Editing an antibody against translation initiation factor IF-3

The target is translation initiation factor IF-3 from Pseudomonadota: MGDCNISTPDNKQNRKNQEIRVPRVRVIGSDGEMVGVLSRDEALAKAEEEGLDLVEIQPQADPPVCKIMDFGKFKFEQQKMANEAKKKTKQVE

The starting antibody Fv, with each chain numbered sequentially: VH: QVQLVQSGAEVKKPGASVKVSCKASGYTFTGLYISWVRQAPGQGLEWMGWIDPEDGQTNYAQKLQGRVTMTTDTSTSTAYMELRSLRSDDTAVYYCARLDFDIPFALDLWGRGTLVTVSS VL: DIQMTQSPSSVSASVGDRVTITCRASQGIDDELAWYQQKPGKAPKLLIYAASKLQSGVPSRFSGSGSGTDFTLTISSLQPEDFATYYCQQNLKSPVTFGGGTKVEIK

The predicted pose of the binder on its target:
């Protein structure tokens, strides 16, 4: 393998918005409610109405599960949790 | 081994609060929601709500809104459910269960339950 | 909210009998329905998801059918370990709701 510097972190699998290509998705609303199963276009429109993103959080589900959220904030929080976990593994054990 | 391990039984007086813990092991805790379901003696199952451990977002059953708080501690892979202002009709077994989107939308893994008894 | 109505509330049956349990949703839920088995003192156990798909490790005598509003769980030949209470659950929309349960008892 040896790829090195995979320096371009591919942002691990969370597709958003136009990157989501399936015709139907299950949607978790921005307030945590399960909205139901919507067409891709309906789900995108709903996210757009709120000024948010449609983010695919479970691509293997049938239909895939998406959540309406601020993607930039999501990625920031995901990185913060990874950093905190790294701190814990450095502590004595 | 994939499992959810819940805290032990509790006896409470009316007006008190209870906080039940649910420790996950054997899978990636932040990848799946945790639901809480309770069952009064001799009765059916009642959904209380769920939490997304990835970001802490919750959705609660309307009848419990204002009395229930669900949280997680991702560093210990533990979910918590706190129910406040307890009444005698809150006596129930409280279950945590995993919502697995991969086998869509079913609760595929359950804790053994925590009996909470509310009596004066 | 989507109400789930189960019938019958109980059934007395003998080993070897065919048992059919029904569940009705107050509005269409496509195939977003699961079935659970619960024995006394134990947590529920998932049997069927997506109305008809058998969870891993569940015996093939259990089957589910239906879509929309009307659903059925069938046990083709009842075994001693199948005496339990069975619940349906819709998982299309919040709040998640369960049926009232069907107790299968020894005749």
């Amino acid at each position: 393998m040896g790829d090195c510097n995979i320096s371009t972190p591919d942002n691990k699998q969370n597709r958003k918005n136009q990157e989501i290509r399936v015709p139907r998705v299950r949607v978790i609303g921005s307030d945590g409610e399960m909205v139901g199963v919507l067409s891709r276009d309906e789900a995108l429109a709903k996210a757009e109405e709120e000024g948010l993103d449609l983010v695919e959080i479970q691509p293997q589900a049938d239909p895939p599960v998406c959540k309406i959220m601020d993607f930039g904030k999501f990625k920031f929080e995901q990185q913060k949790m990874a950093n905190e976990a790294k701190k814990k593994t450095k502590q004595v054990e | 081994q994939v499992q959810l391990v819940q805290s032990g039984a509790e006896v409470k007086k009316p007006g008190a609060s209870v906080k039940v813990s649910c420790k996950a092991s054997g899978y990636t805790f932040t990848g799946l929601y945790i639901s809480w379901v309770r069952q009064a003696p001799g009765q059916g199952l009642e959904w209380m709500g769920w939490i997304d451990p990835e970001d802490g977002q919750t959705n609660y059953a309307q009848k419990l809104q204002g009395r229930v708080t669900m949280t997680t501690d991702t560093s210990t892979s533990t979910a918590y459910m706190e129910l406040r202002s307890l009444r005698s009709d809150d006596t129930a077994v409280y279950y945590c269960a995993r919502l697995d989107f991969d086998i869509p939308f079913a609760l595929d893994l359950w804790g053994r339950g925590t009996l909470v008894t509310v009596s004066s | 909210d989507i109400q789930m109505t189960q019938s019958p509330s109980s059934v007395s049956a003998s080993v070897g009998d065919r048992v059919t349990i029904t569940c009705r949703a107050s509005q269409g839920i496509d195939d977003e329905l699961a079935w659970y088995q619960q024995k006394p003192g134990k947590a529920p156990k998932l049997l069927i998801y997506a109305a008809s798909k058998l969870q891993s490790g569940v015996p093939s005598r259990f089957s589910g059918s239906g879509s929309g509003t009307d659903f059925t769980l069938t046990i083709s030949s009842l075994q001693p370990e199948d005496f339990a209470t069975y619940y349906c659950q819709q998982n299309l929309k919040s709040p998640v709701t369960f049926g009232g349960g069907t107790k299968v008892e020894i005749k």

Every structure and every effect on binding described here is a computational prediction, not a measurement.

The first design combines H:Glu54Tyr, H:Phe105Tyr and L:Lys93Trp, and is computed to be strongly unfavorable against the start. H: and L: mark the antibody's heavy and light chains, and unprefixed residues belong to the target. Originally, H:Glu54 in CDR-H2 hydrogen bonds to Gln78, H:Phe105 in CDR-H3 rests on Arg26 and Val65, and L:Lys93 in CDR-L3 grazes Met34 and Val35. The variant has no reliable pose, so no single edit can be blamed. The start remains the running best.

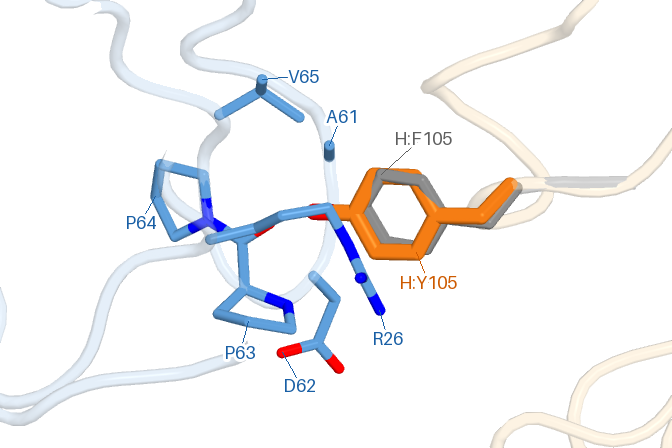
H:Phe105Tyr laid onto the earlier pose near Arg26 and Val65, with the old side chain gray, the new one orange and target residues blue. Only one of the repeated predictions is pictured each time, with dashes for its possible hydrogen bonds; the text counts only contacts that most of the models share.

H:Gly31Asn, H:Gln57Asn and L:Ser94Pro together are computed to be unfavorable, and are dropped. H:Gly31 in CDR-H1 has no steady contact, but H:Gln57 in CDR-H2 hydrogen bonds to Lys67 and the Ser30 backbone, and L:Ser94 in CDR-L3 to the Met34 backbone. Asparagine has less reach than glutamine, and proline lacks both a backbone NH and a hydroxyl. Either change could matter, though the new pose is too uncertain to tell.

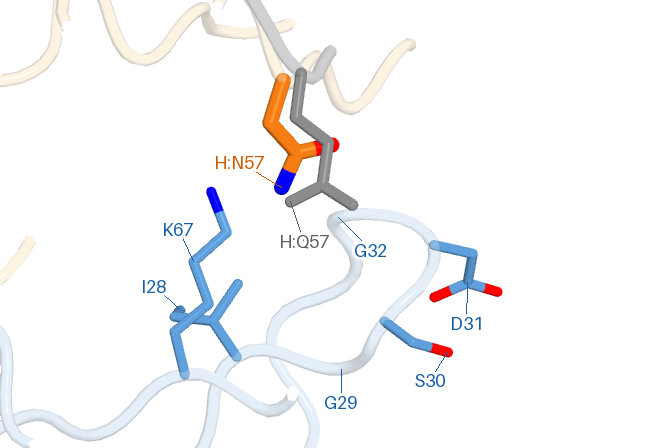
H:Gln57Asn laid onto the earlier pose beside Ser30, Asp31, Gly32 and Lys67.

On its own, H:Asn59Arg is computed to be strongly unfavorable. The CDR-H2 asparagine lies against Gly32 and Glu33 in a target loop. Arginine might seem a natural partner for that acidic loop, yet no dependable pose emerges, and the contacts do not explain why. The asparagine stays.

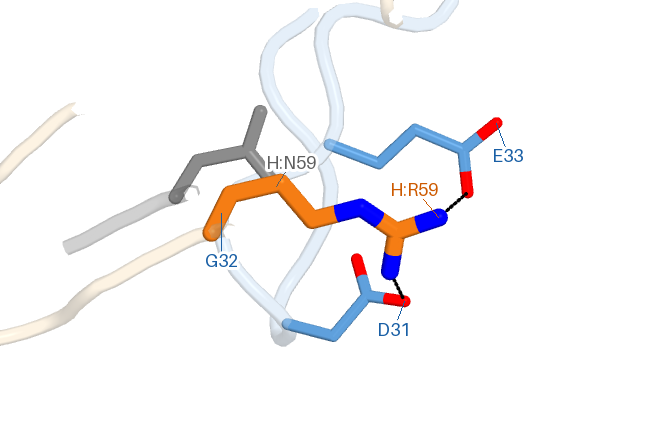
H:Asn59Arg near Asp31, Gly32 and Glu33.

The next design, H:Phe101Leu, is computed to be neutral. In CDR-H3, phenylalanine covers Ile57 and Gln58. The smaller leucine keeps only Gln58, which neighboring H:Asp102 now also touches. An aromatic ring appears dispensable here, but the running best is unchanged.

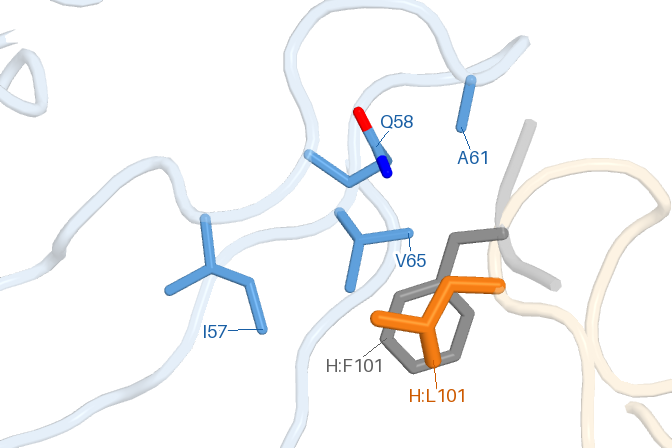
H:Phe101Leu beside Ile57 and Gln58.

H:Glu54Arg is computed to be favorable and becomes the running best. The glutamate's hydrogen bond to Gln78, on a target helix, gives way to one between arginine and the backbone of Ile57, on a strand. Arginine's long reach and ability to donate to a backbone carbonyl may account for the gain, which comes even though H:Gln57 loses its packing against Asp31.

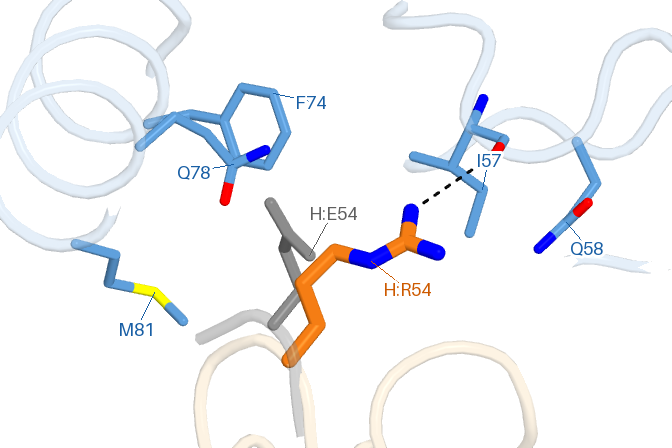
H:Glu54Arg with Ile57, Phe74 and Gln78.

Combining H:Thr30Glu, H:Asn59Asp and L:Ser94Thr is computed to be strongly unfavorable, so none is retained. H:Thr30 in CDR-H1 has no steady partner, while H:Asn59 and L:Ser94 both sit against the stretch from Gly32 to Met34. An aspartate so near Asp31 and Glu33 could be repelled, but with three edits and no trustworthy pose, that is only a guess.

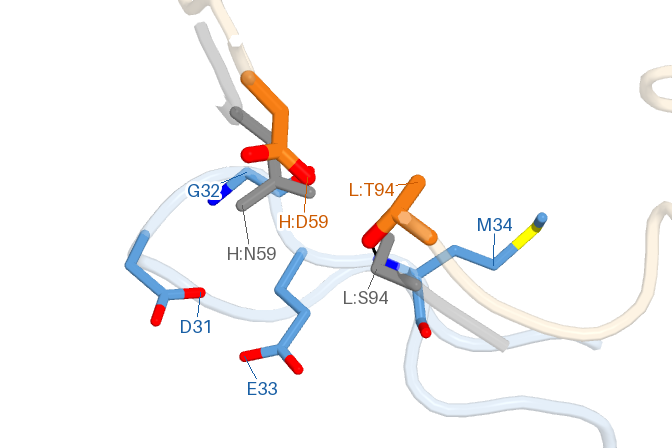
L:Ser94Thr and H:Asn59Asp beside the stretch from Asp31 to Met34.

For H:Phe105Glu, the effect is computed to be strongly unfavorable. In the running best, the ring nestles among Arg26, Ile28, Met34 and Val65, while the variant finds no convincing pose. Glutamate could in principle pair with Arg26, but it probably suits this largely nonpolar patch poorly. Phenylalanine is kept.

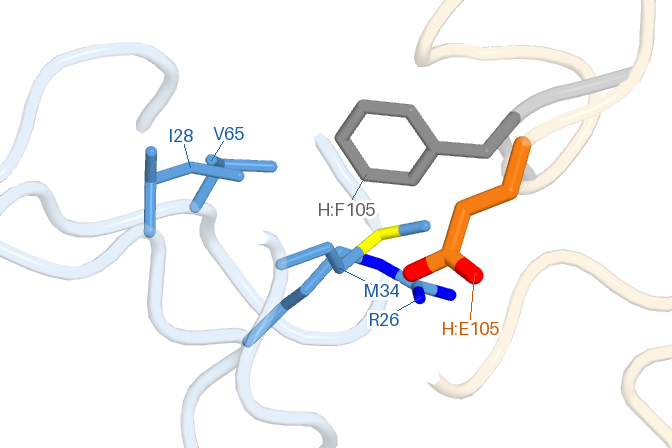
H:Phe105Glu laid onto the earlier pose among Arg26, Ile28, Met34 and Val65.

A design with H:Arg54Lys, L:Leu92Tyr and L:Ser94Tyr is computed to be neutral. The antibody, however, binds in a different pose. The two CDR-L3 positions leave Gly36, Glu33 and Met34, with L:Tyr92 now meeting Asn83 and L:Tyr94 meeting Lys80 and Glu84. H:Lys54 only brushes Lys73, where arginine bonded to Ile57. The tie therefore does not show that these edits fit the original site, and they are set aside.

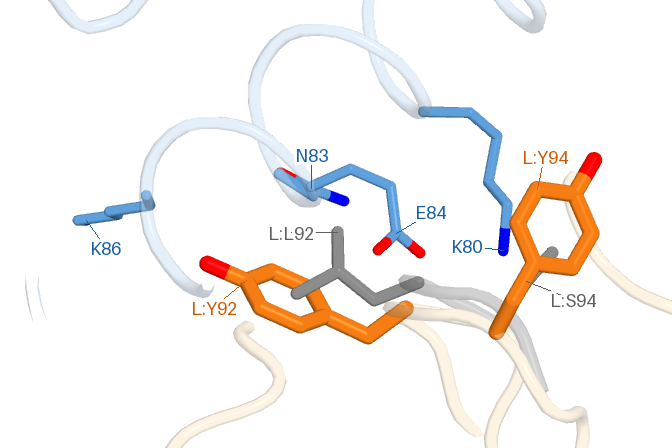
L:Leu92Tyr and L:Ser94Tyr near Lys80, Asn83 and Glu84, with the old binder laid onto the new pose.

Three CDR-H3 edits, H:Asp100Glu, H:Phe101Leu and H:Asp102Gly, are computed to be favorable as a set, and all enter the running best. Locally, little changes: H:100 still has no steady contact, H:101 still leans on Gln58, and H:102 stays at the fringe near Ala61. Elsewhere, H:Tyr33 gains packing on Ile28, and H:Thr30 and H:Arg54 on Met81, while H:Gly31 loses a backbone hydrogen bond to Gln58. The altered loop may let the heavy chain settle differently, though no one edit can be credited.

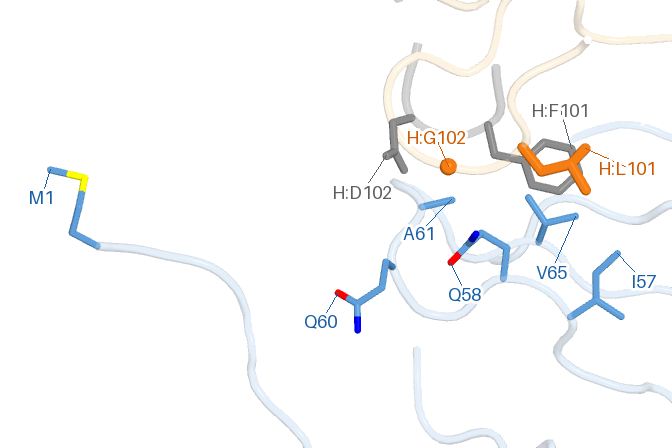
H:Phe101Leu and H:Asp102Gly near Gln58, Gln60 and Ala61.

Shortening a CDR-H2 side chain with H:Gln57Thr is computed to be unfavorable. Threonine still hydrogen bonds to Lys67 and packs against it, but gives up the bond to the Ser30 backbone and the contacts with Asp31 and Gly32. H:Arg54 also slips off Met81. Glutamine, which stays, seems to have the length needed to join loop and lysine, consistent with the earlier design containing asparagine.

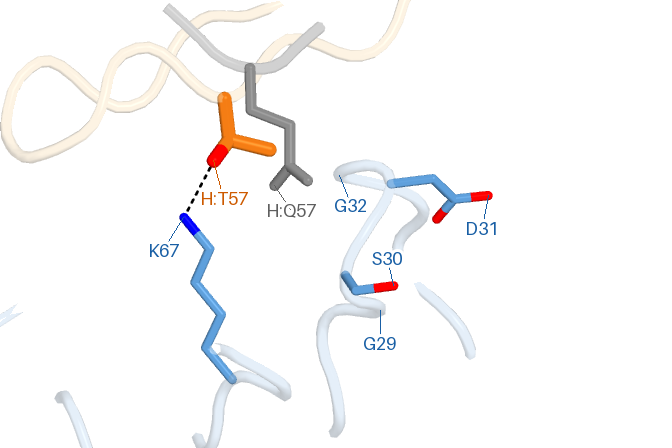
H:Gln57Thr with Ser30, Asp31, Gly32 and Lys67.

The trio H:Gly102Tyr, L:Asn91Met and L:Lys93Ile is computed to be strongly unfavorable and is discarded. Beforehand, H:Gly102 and L:Lys93 only skim the target, and L:Asn91 in CDR-L3 hydrogen bonds to Arg26 through its backbone. Methionine could in principle keep that bond. The new side chains might crowd or reshape the loops, but without a credible pose the cause stays open.

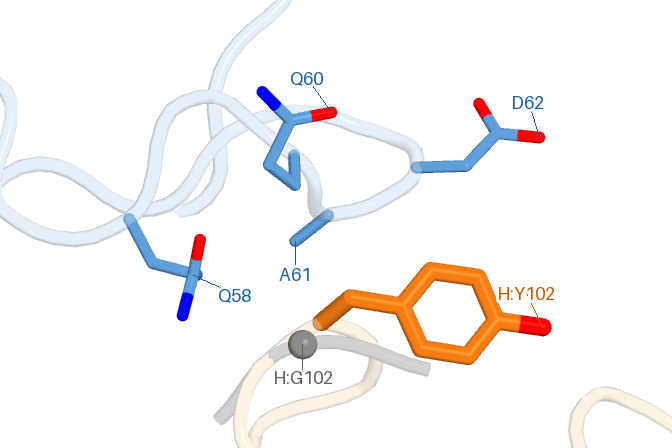
H:Gly102Tyr laid onto the earlier pose near Gln58, Gln60 and Ala61.

Made together, H:Asn59Arg, L:Ser94Thr and L:Val96Leu are computed to be favorable, giving a new running best. H:Arg59 keeps the packing on Gly32 and Glu33 and adds salt bridges to Asp31 and Glu33. L:Thr94 preserves the hydrogen bonds to the Met34 backbone and packs on that residue instead of Glu33. L:Leu96 in CDR-L3 just reaches Met34, where valine had no steady contact. Nearby, H:Trp50 gains Ile28, H:Gln57 bonds to the Gly29 backbone, and L:Lys93 settles on Val35. The same arginine fared badly alone in the starting antibody, so its value apparently depends on these companions or the edits adopted since.

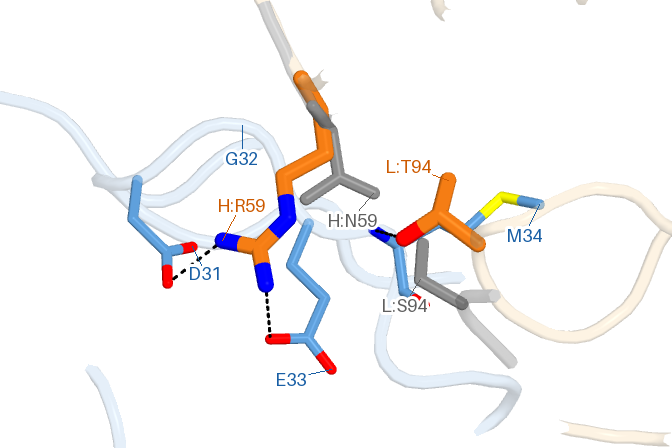
H:Asn59Arg and L:Ser94Thr against Asp31, Gly32, Glu33 and Met34.

H:Arg59Lys, H:Ile103Met and L:Thr94Val look conservative, and jointly they are computed to be strongly unfavorable. Lysine keeps the salt bridge to Glu33 but loses Asp31. Valine has threonine's shape without its hydroxyl, and it loses the hydrogen bonds to Met34, packing on Glu33 instead. At H:103 in CDR-H3, a faint contact with Gln60 disappears. The lost polar contacts are the likeliest cause, though their shares cannot be separated. None of the edits is kept.

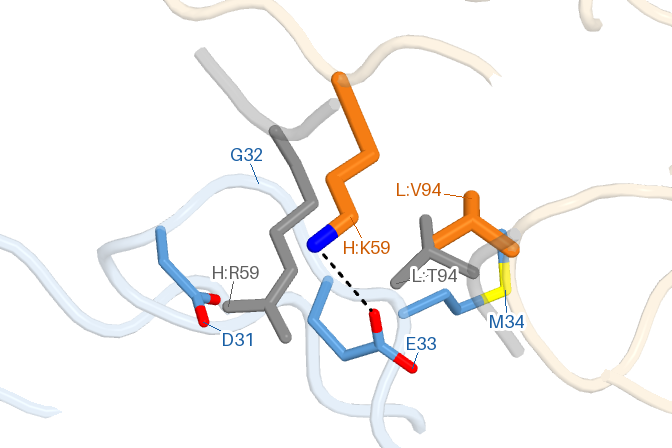
H:Arg59Lys and L:Thr94Val beside Asp31, Glu33 and Met34.

The single reversion L:Thr94Ser is computed to be unfavorable, so threonine stays. Serine makes the same hydrogen bonds and still packs on Met34, and the differences lie elsewhere. L:Leu96 moves closer to Met34, but H:Gln57 loses Gly29 and L:Lys93 loses Val35. Threonine's extra methyl group may help hold the surrounding loops in place.

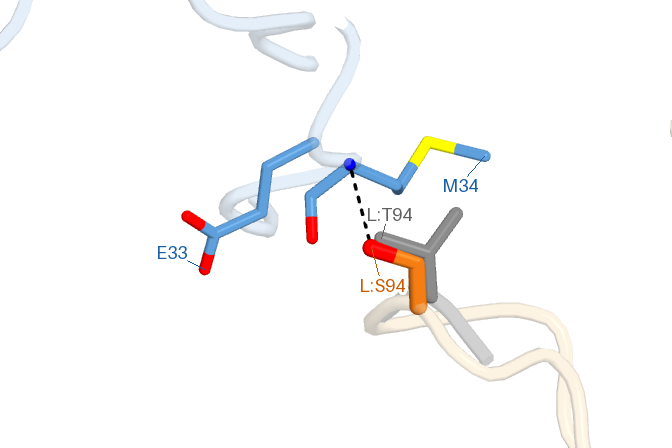
L:Thr94Ser next to Glu33 and Met34.

With H:Gly31Ser, the change is computed to be neutral. Neither residue makes steady contact with the target, so this CDR-H1 position seems to tolerate a small side chain without profiting from it. Glycine remains.

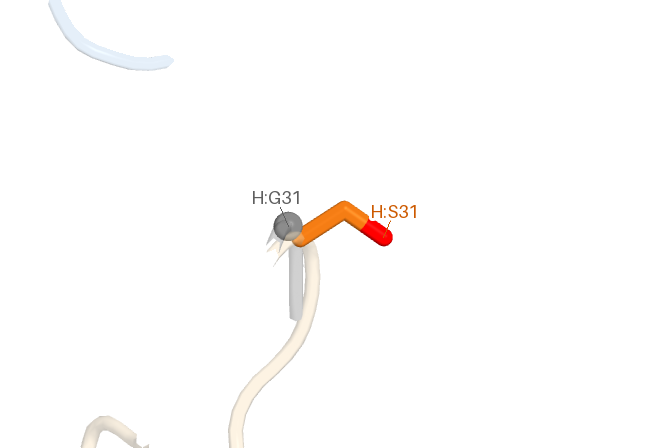
H:Gly31Ser, with no target residue close enough to be drawn.

The design carrying H:Asp55Trp, L:Glu32Trp and L:Thr94Met is computed to be strongly unfavorable. H:Asp55 in CDR-H2 trades a salt bridge with Lys67 for packing on Met69, Lys73, Phe74 and Glu77. L:Glu32 in CDR-L1 trades its salt bridge with Arg26 for packing on Arg26, Val37 and Pro63. L:Met94 touches Glu33 but makes no hydrogen bond to Met34, and other contacts shift in both directions. The added nonpolar surface apparently cannot make up for the polar anchors lost together, and the running best stands.

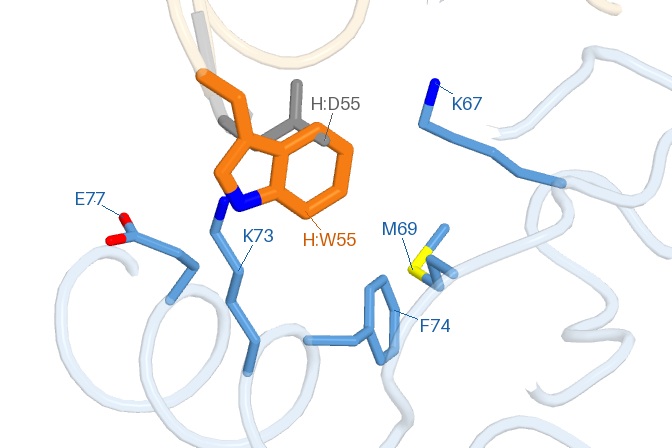
H:Asp55Trp with Lys67, Met69, Lys73, Phe74 and Glu77.

Tested alone, H:Phe105Tyr is computed to be unfavorable and is not adopted. Phenylalanine contacts Arg26, Met34 and Val65, whereas tyrosine keeps only Arg26. H:Leu101 picks up Val65, but L:Asn91 loses its backbone hydrogen bond to Arg26. As with glutamate, a polar group seems to fit this patch poorly.

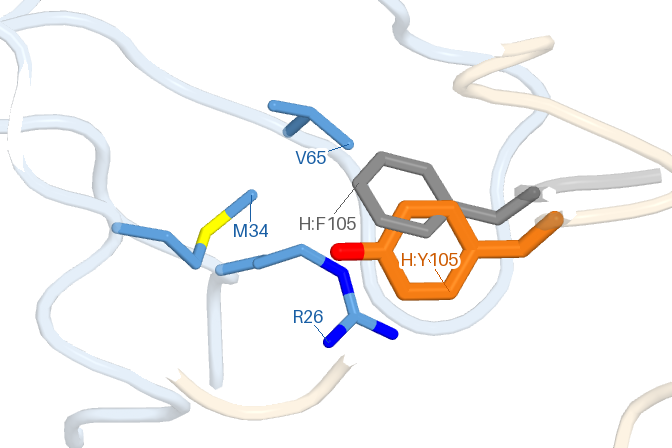
H:Phe105Tyr beside Arg26, Met34 and Val65.

The best design overall carries H:Glu54Arg, H:Asn59Arg, H:Asp100Glu, H:Phe101Leu, H:Asp102Gly, L:Ser94Thr and L:Val96Leu. Relative to the start it is computed to be strongly favorable, with a confidently predicted interface.

Its sequence is: VH: QVQLVQSGAEVKKPGASVKVSCKASGYTFTGLYISWVRQAPGQGLEWMGWIDPRDGQTRYAQKLQGRVTMTTDTSTSTAYMELRSLRSDDTAVYYCARLELGIPFALDLWGRGTLVTVSS VL: DIQMTQSPSSVSASVGDRVTITCRASQGIDDELAWYQQKPGKAPKLLIYAASKLQSGVPSRFSGSGSGTDFTLTISSLQPEDFATYYCQQNLKTPLTFGGGTKVEIK

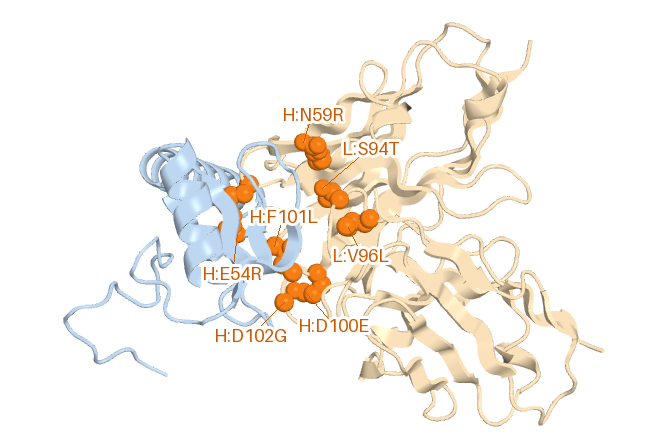
The whole final complex, with the target pale blue, the binder pale orange and side chains that differ from the start as orange spheres.

The predictions favor a binder that grips the target from Arg26 to Gly36 while also holding Lys67. The nonpolar surface of Ile28, Met34 and Val65 is covered by aromatic residues, H:Tyr33, H:Trp50 and H:Phe105, with phenylalanine preferred to tyrosine or glutamate at H:105. Acidic side chains meet the basic ones around it: L:Glu32 pairs with Arg26, and H:Asp52 and H:Asp55 with Lys67.

Along the loop and adjoining strand, the models favor a long polar side chain, H:Gln57, to reach the Gly29 and Ser30 backbone, and a small hydroxyl-bearing one at L:94, ideally threonine, to bond with Met34. H:Arg59 can bridge Asp31 and Glu33, but only some backgrounds support it. Arginine is also preferred to glutamate at H:54, although its partner varies and ends up being Phe74. H:101 accepts either leucine or phenylalanine.

The predictions argue against shortening H:Gln57 or adding polarity at H:105. More tentatively, since those edits came in groups, they also discourage placing an acid beside Asp31 and Glu33, removing the L:94 hydroxyl, or exchanging salt bridges for bulk.